User: What surface does this nanobody cover on its target, bacterial 6,7-dimethyl-8-ribityllumazine synthase?

Target: MAVYEGRLDAGGLRMAVVVARYNRPITAALLAGAQDALRRNGIGDENVDVVWVPGSFELPLTARRLAETGRYQAVIALGAVLKGATAHFEYVAGATTQGLMQAGLLSGVPVICGVLTCETLEQALDRTGLRAGDRGAEAALTAVEMASLFRQLPGRA

Starting nanobody: EVQLQASGGGLVQAGGSLRLSCAASGSGVRILISAWYRQSPGKERELVAKSLGDYTKYADSVKGRFTISNDAAKNTVDLQMNSLKPEDTAVYYCNALLPYLKGGQKTAAWVWGQGTQVTVSS

Here is the predicted structure of the unmutated complex.
């Protein structure tokens, strides 16, 4: 029986981070948390490419394009979708999440969803900063673990 | 390197007021998100107030007594503390998300100020 498990071991890893500009103070905070987590795990800024897109809807296509370059061991997608008075909120959040999952499945490269879907600005703001639950930091740690895991799997891509 | 400088602490009697100020040094960067935290001896650091644009959030223990505000022209975030109680005694820390450029790319970082002591006597 073989057991495979990713580690927080960043040797030789390059990451792409795709960030939605919409709700920028929140998404910039997510980026700061992600970068901090990557640095703490040995991935310096010279091994991280940051790509800004207009909104969360543009995250899946861009993440897939980056994953398909073969340059990155994981792609981290960061966004914030806040509930409005219309059904647009649920449609964008759902489409973004499914699109990011598809980007990973189609490329064979870990694509990590760091998209906040929150009802209020307060909820989104509480998921940023140097406290437990910073979604940007969590997404970065997940990316490191998944990239490490994929190096161990038989017949890696 | 960007730093935050906190000031305005001191000793005050219960019922009194203090105004804390936190200034970003080194450039004309704009504060994106700002916060004040406090830490009493033997306790963990806790959020006092947080601000994003016109949105503000306060800890239940300070609502109605404390007001966080930003001054974009001075690039400061202030905490007005009224009706102070002995329980408000703590070291107060400011925290801000600041944008900056690194290698021509836009990014941001959370920066902490030095603590400033607030002591409220009976």
């Amino acid at each position: 029986m073989a057991v495979y498990e990713g580690r927080l071991d960043a040797g030789g890893l390059r990451m792409a981070v795709v960030v939605a500009r919409y709700n920028r103070p929140i998404t910039a905070a997510l980026l700061a948390g992600a970068q901090d987590a990557l640095r703490r795990n040995g991935i310096g800024d010279e091994n991280v490419d940051v790509v800004w897109v207009p909104g969360s809807f543009e995250l899946p296509l861009t993440a897939r394009r980056l994953a398909e370059t073969g340059r990155y061991q994981a792609v981290i997608a960061l966004g914030a979708v806040l509930k409005g008075a219309t059904a647009h909120f649920e449609y964008v959040a759902g489409a973004t999440t499914q699109g990011l999952m598809q980007a990973g499945l189609l490329s064979g490269v870990p694509v990590i969803c760091g998209v906040l879907t929150c009802e209020t600005l307060e909820q989104a703001l509480d998921r940023t900063g140097l406290r437990a639950g910073d979604r940007g930091a969590e997404a970065a740690l997940t990316a490191v673990e998944m990239a490490s895991l994929f190096r161990q799997l038989p017949g890696r891509a | 390197e960007v730093q935050l400088q906190a000031s305005g602490g001191g000793l005050v009697q219960a019922g009194g007021s203090l105004r804390l100020s936190c200034a970003a040094s080194g450039s004309g960067v704009r504060i994106l998100i700002s916060a004040w935290y406090r830490q009493s001896p033997g306790k963990e650091r806790e959020l006092v107030a947080k601000s994003l644009g016109d949105y503000t959030k306060y800890a239940d223990s300070v609502k109605g007594r404390f007001t966080i505000s930003n001054d974009a022209a001075k690039n400061t975030v202030d905490l007005q503390m009224n009706s102070l109680k002995p329980e408000d005694t703590a070291v107060y820390y400011c925290n801000a998300l600041l944008p900056y450029l690194k290698g021509g790319q836009k990014t941001a970082a959370w920066v902490w100020g030095q603590g400033t002591q607030v002591t409220v006597s009976s």

Reply: It covers two helical stretches, one around Pro25, Ala28 and Ala29 and the other around Leu121, Glu122 and Leu125. It also reaches the target's loop from Thr128 to Arg131 and a strand at Trp52. All structures and binding outcomes here are computed by a model rather than measured. Each variant is compared with the reference, meaning the best design so far.

User: What happens with Y55W in CDR2 together with L97V in CDR3?

Reply: Predicted affinity falls sharply, so the starting design stays the reference. There, binder Tyr55 rests against the target's Leu121, Glu122 and Leu125 and hydrogen-bonds to Glu122, while binder Leu97 covers the target's Ala28 and Ala29. The variant cannot be placed reliably on the target, and this result alone cannot assign the loss to either swap.

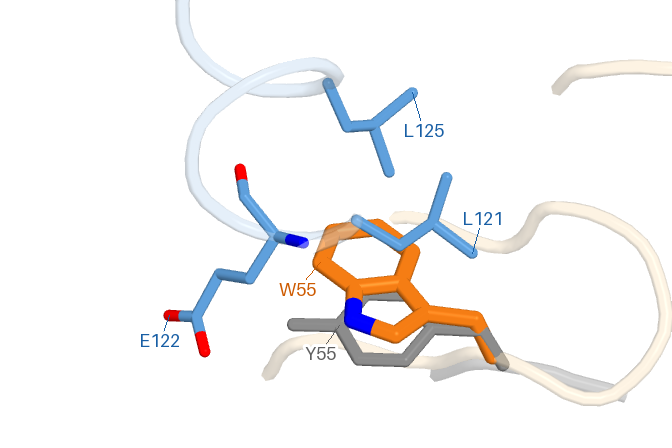
Y55W is overlaid on the reference pose beside target Leu121, Glu122 and Leu125, with the old side chain gray, the new one orange and target residues blue. Here and below, any dashes link polar atoms that lie close in one sampled model; the text counts only contacts that most of the models share.

User: What about P99E in CDR3?

Reply: This swap is computed to be favorable. The proline only grazes target Arg24, whereas glutamate forms a salt bridge with it. That charge pairing probably explains the gain, although other contacts shift too, including the loss of a backbone hydrogen bond between binder Lys106 and target Trp52. P99E is carried forward.

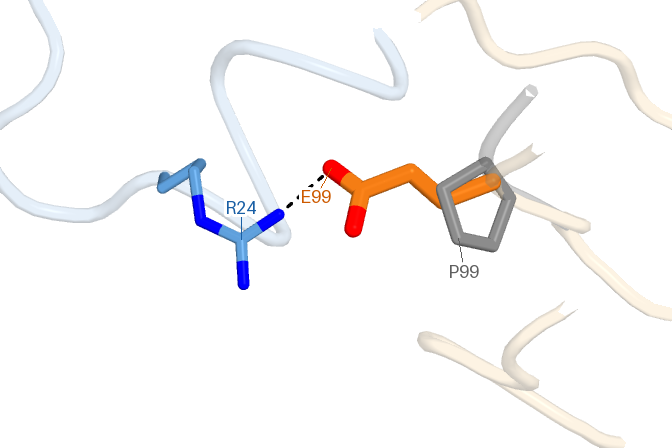
P99E is shown with target Arg24.

User: How does Y55F fare?

Reply: It is predicted to be harmless but no help, and tyrosine stays. Both rings lie against the target's Leu121, Glu122 and Leu125. The tyrosine has no hydrogen bond to Glu122 in the current reference, which may be why its hydroxyl is dispensable.

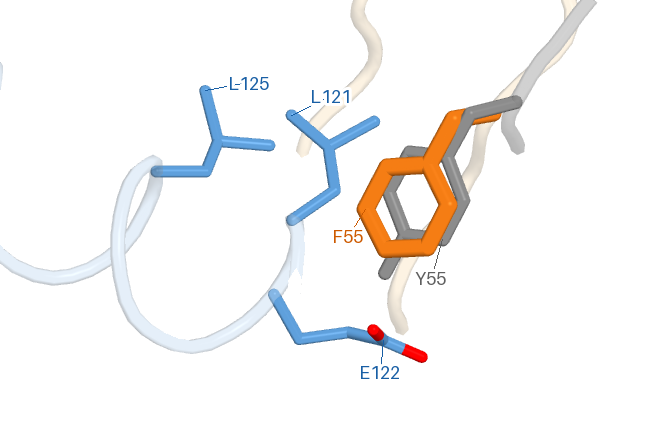
Y55F is shown with target Leu121, Glu122 and Leu125.

User: And I33L in CDR1?

Reply: That variant comes out behind in the prediction, so isoleucine is kept. Either side chain contacts target Leu125, and the contacts do not explain the difference. Isoleucine branches closer to the backbone and may simply fit this space better.

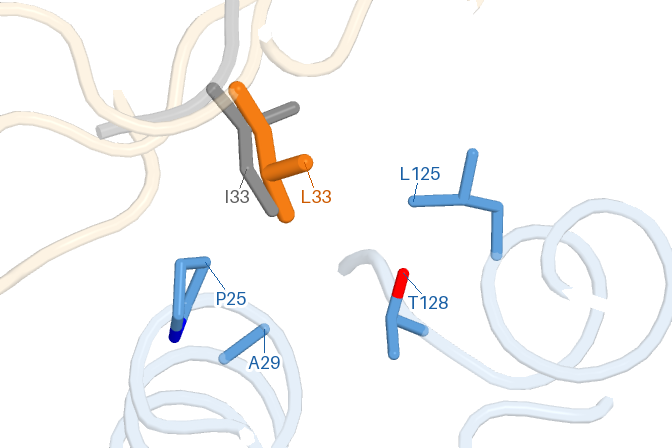
I33L appears among target Pro25, Ala29, Leu125 and Thr128.

User: What does K102H do in CDR3?

Reply: Predicted affinity is about unchanged, and the reference stands. Lysine forms a salt bridge with Asp45 in a target loop, while histidine finds no lasting partner. The bridge may be worth little, or its loss may be offset as binder Lys50 and Lys57 rearrange their polar contacts.

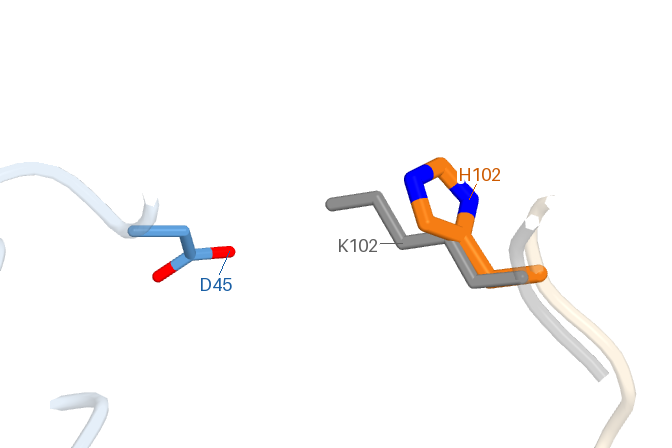
K102H is shown with target Asp45.

User: Suppose I33F is combined with K50M in CDR2?

Reply: The pair is computed to be strongly unfavorable, and neither swap is kept. In the reference, binder Ile33 meets target Leu125, and binder Lys50 forms a salt bridge with target Asp126. The variant has no dependable modelled position. Phenylalanine might crowd the site, and methionine cannot make a salt bridge, but their effects cannot be separated.

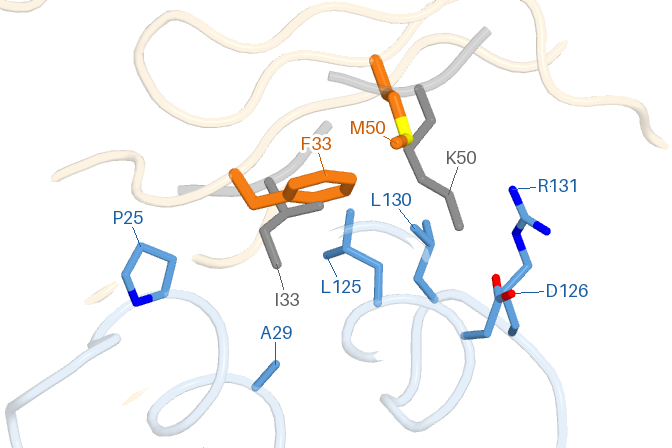
I33F and K50M appear with target Pro25, Ala29, Leu125, Asp126, Leu130 and Arg131.

User: What is the outcome for W110L in CDR3?

Reply: It is predicted to be very harmful, so tryptophan remains. Its broad double ring spans the target's helical Ala29 and loop residues Thr128, Gly129 and Leu130. With leucine, no trustworthy arrangement of the complex emerges. A smaller hydrophobic side chain probably cannot cover both helix and loop.

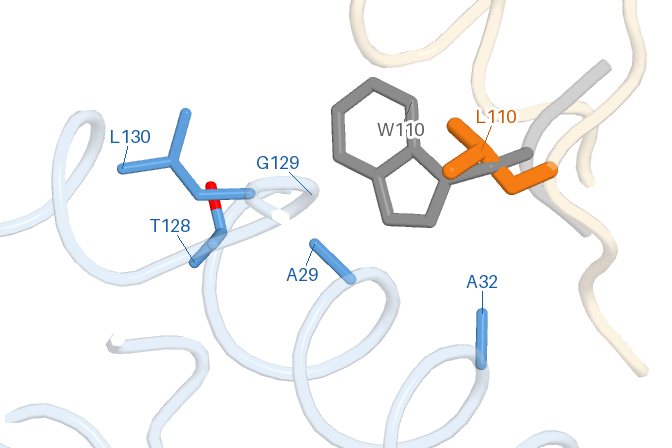
W110L is drawn with target Ala29, Ala32, Thr128, Gly129 and Leu130.

User: How about A108S, in the same loop of the binder?

Reply: It comes out level in the prediction, and alanine stays. Both residues just brush the target's Ala28, Ala32 and Gln35, so there seems to be room for a hydroxyl but little for it to do. Some polar contacts shift elsewhere, with no clear net effect.

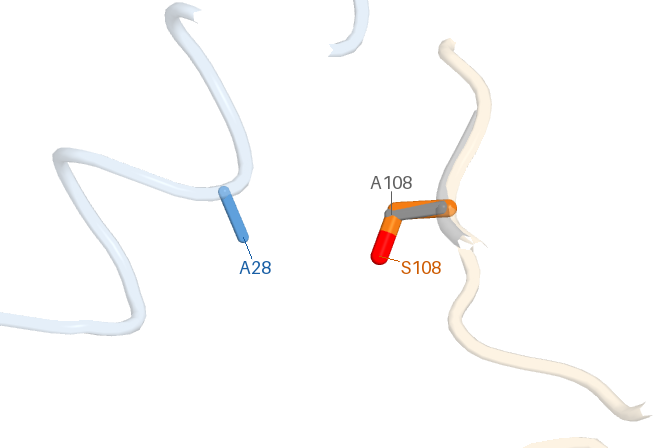
A108S is shown with target Ala28.

User: And T107S next door?

Reply: This swap is computed to be neutral and is not adopted. Threonine lightly touches target Gln35, and serine makes no consistent contact, while binder Trp110 gains contacts with the target's Ala29 backbone and Ala32. The threonine's methyl group appears to matter little.

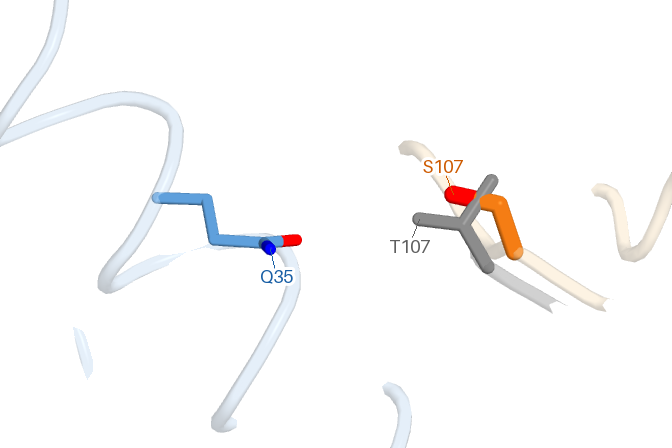
T107S is shown with target Gln35.

User: What does Y55W do as a single swap?

Reply: Predicted affinity rises, making this variant, with P99E and Y55W, the reference. Tryptophan lies on the same target residues as tyrosine, Leu121, Glu122 and Leu125, and its larger ring plausibly covers that helix face more fully. Binder Ile33 also gains contact with target Pro25, though the bridge from binder Lys50 to target Asp126 is lost.

This casts suspicion on L97V in the earlier pair. That remains an inference, since L97V is not tested alone and that variant lacks P99E.

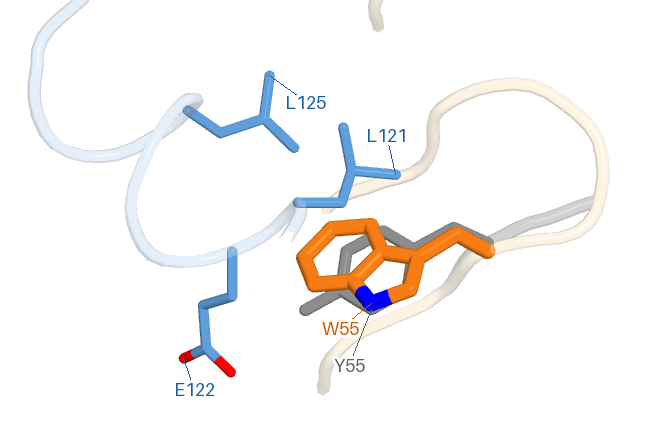
Y55W is drawn with target Leu121, Glu122 and Leu125.

User: What happens with T107D?

Reply: It comes out far behind in the prediction, and threonine is retained. Aspartate gives up the light touch on target Gln35, but so does serine at no apparent cost, so that contact does not explain the drop. The negative charge is a likelier cause, perhaps because it is costly to hold near the interface without a partner.

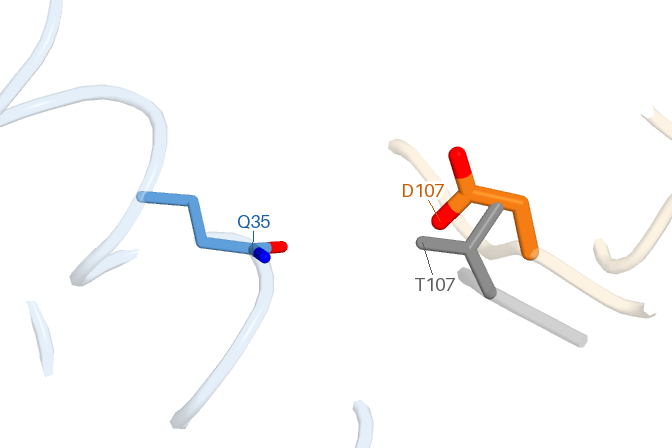
T107D is shown with target Gln35.

User: How do L32D in CDR1 and L52V in CDR2 do together?

Reply: They are predicted to be helpful, and both enter the reference. Binder Leu32 only skims the target's Pro25 and Ala28, whereas aspartate settles against Pro25. At binder position 52, valine keeps leucine's hydrophobic contacts with the target's Pro25, Leu121 and Leu125.

Elsewhere, binder Arg30 now meets target Arg24, binder Glu99 reaches target Ala28, and binder Gln105 hydrogen-bonds to the backbone of target Val48, while binder Ile33 leaves target Leu125. The smaller side chains may let the loops seat differently, but neither swap can take the credit alone.

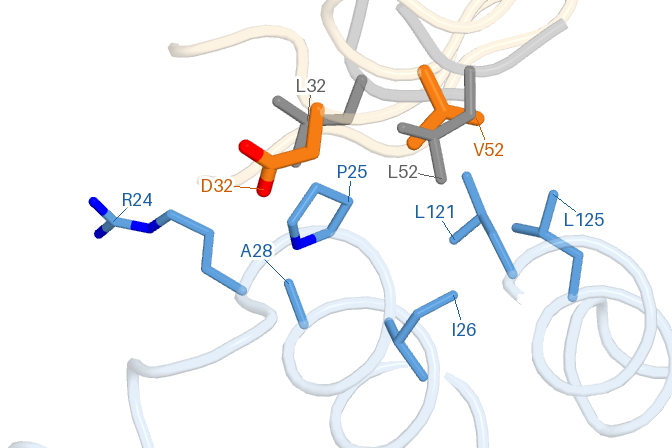
L32D and L52V appear with target Arg24, Pro25, Ile26, Ala28, Leu121 and Leu125.

User: What about K57I in CDR2?

Reply: Predicted affinity falls steeply, so lysine stays. It forms a salt bridge with target Glu122, whereas the shorter, uncharged isoleucine has no stable contact with the target. Losing that pairing is the likely cause, and binder Gln105 and Ala108 also lose their contacts with target Val48 and Leu31, respectively.

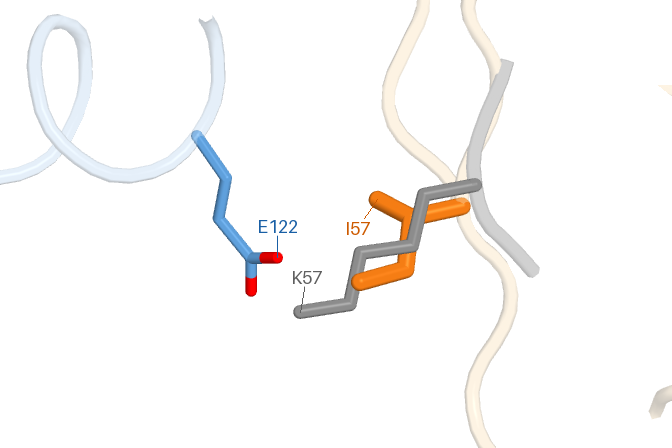
K57I is shown with target Glu122.

User: And Y100H in CDR3?

Reply: The swap is predicted to be harmless, with no gain to carry forward. Tyrosine makes only glancing contact with target Arg39, and histidine makes none that persists, which suggests a peripheral position.

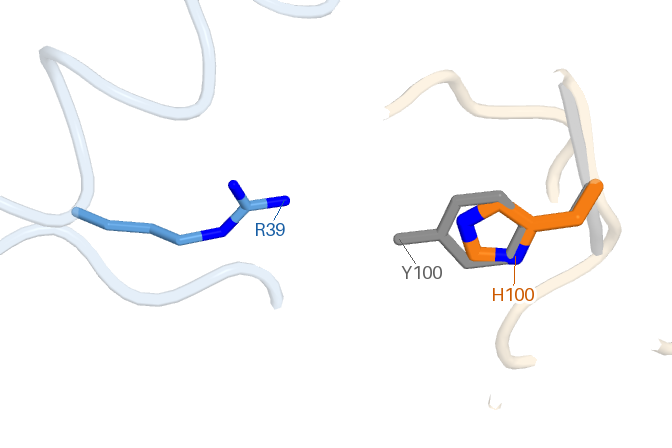
Y100H is shown with target Arg39.

User: How does W110Q compare with the reference?

Reply: It is computed to be highly unfavorable and is dropped. Tryptophan here contacts the target's Ala29, Gly129 and Leu130, while glutamine keeps only Leu130. Together with the leucine result, this suggests that the site needs a large, flat ring, which neither smaller side chain supplies.

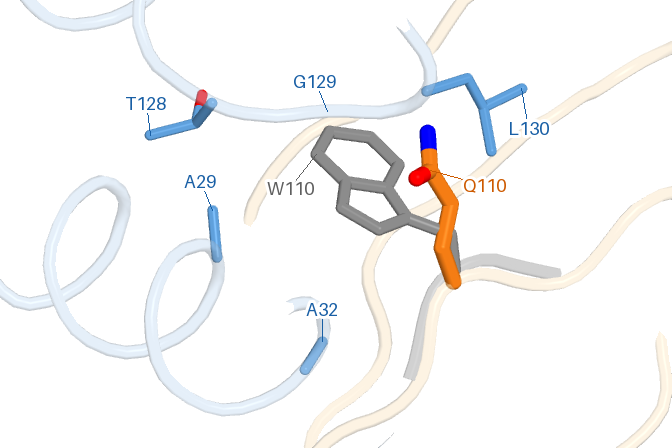
W110Q is drawn with target Ala29, Ala32, Thr128, Gly129 and Leu130.

User: Which design is best overall?

Reply: The one carrying L32D, L52V, Y55W and P99E comes out far ahead of the start in the prediction, and its interface is modelled with confidence.

Final nanobody: EVQLQASGGGLVQAGGSLRLSCAASGSGVRIDISAWYRQSPGKERELVAKSVGDWTKYADSVKGRFTISNDAAKNTVDLQMNSLKPEDTAVYYCNALLEYLKGGQKTAAWVWGQGTQVTVSS

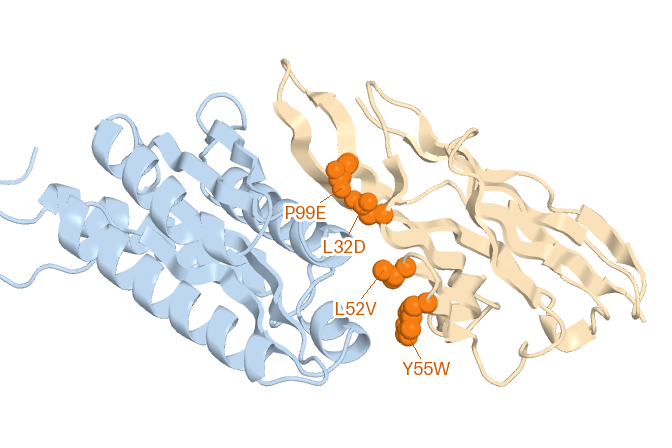
The whole final complex has the target in pale blue and the binder in pale orange, with side chains that differ from the start as orange spheres.

User: So what does this target want from a binder?

Reply: The predictions favor two large aromatic side chains on the binder: Trp55 on the target's helix at Leu121 and Leu125, and Trp110 between the target's Ala29 and its loop at Gly129 and Leu130. They also favor two charge pairs, binder Lys57 with target Glu122 and binder Glu99 with target Arg24.

Around the target's Pro25, Ala28 and Ala29, they prefer isoleucine to leucine at binder position 33, support Asp32 and Val52 as a pair, and more tentatively support keeping Leu97. Binder positions 100, 102, 107 and 108 each tolerate a modest swap with no predicted benefit.

The changes to avoid, by these predictions, are shrinking binder Trp110, replacing Lys57 with a hydrophobic residue, placing aspartate at position 107, and combining I33F with K50M.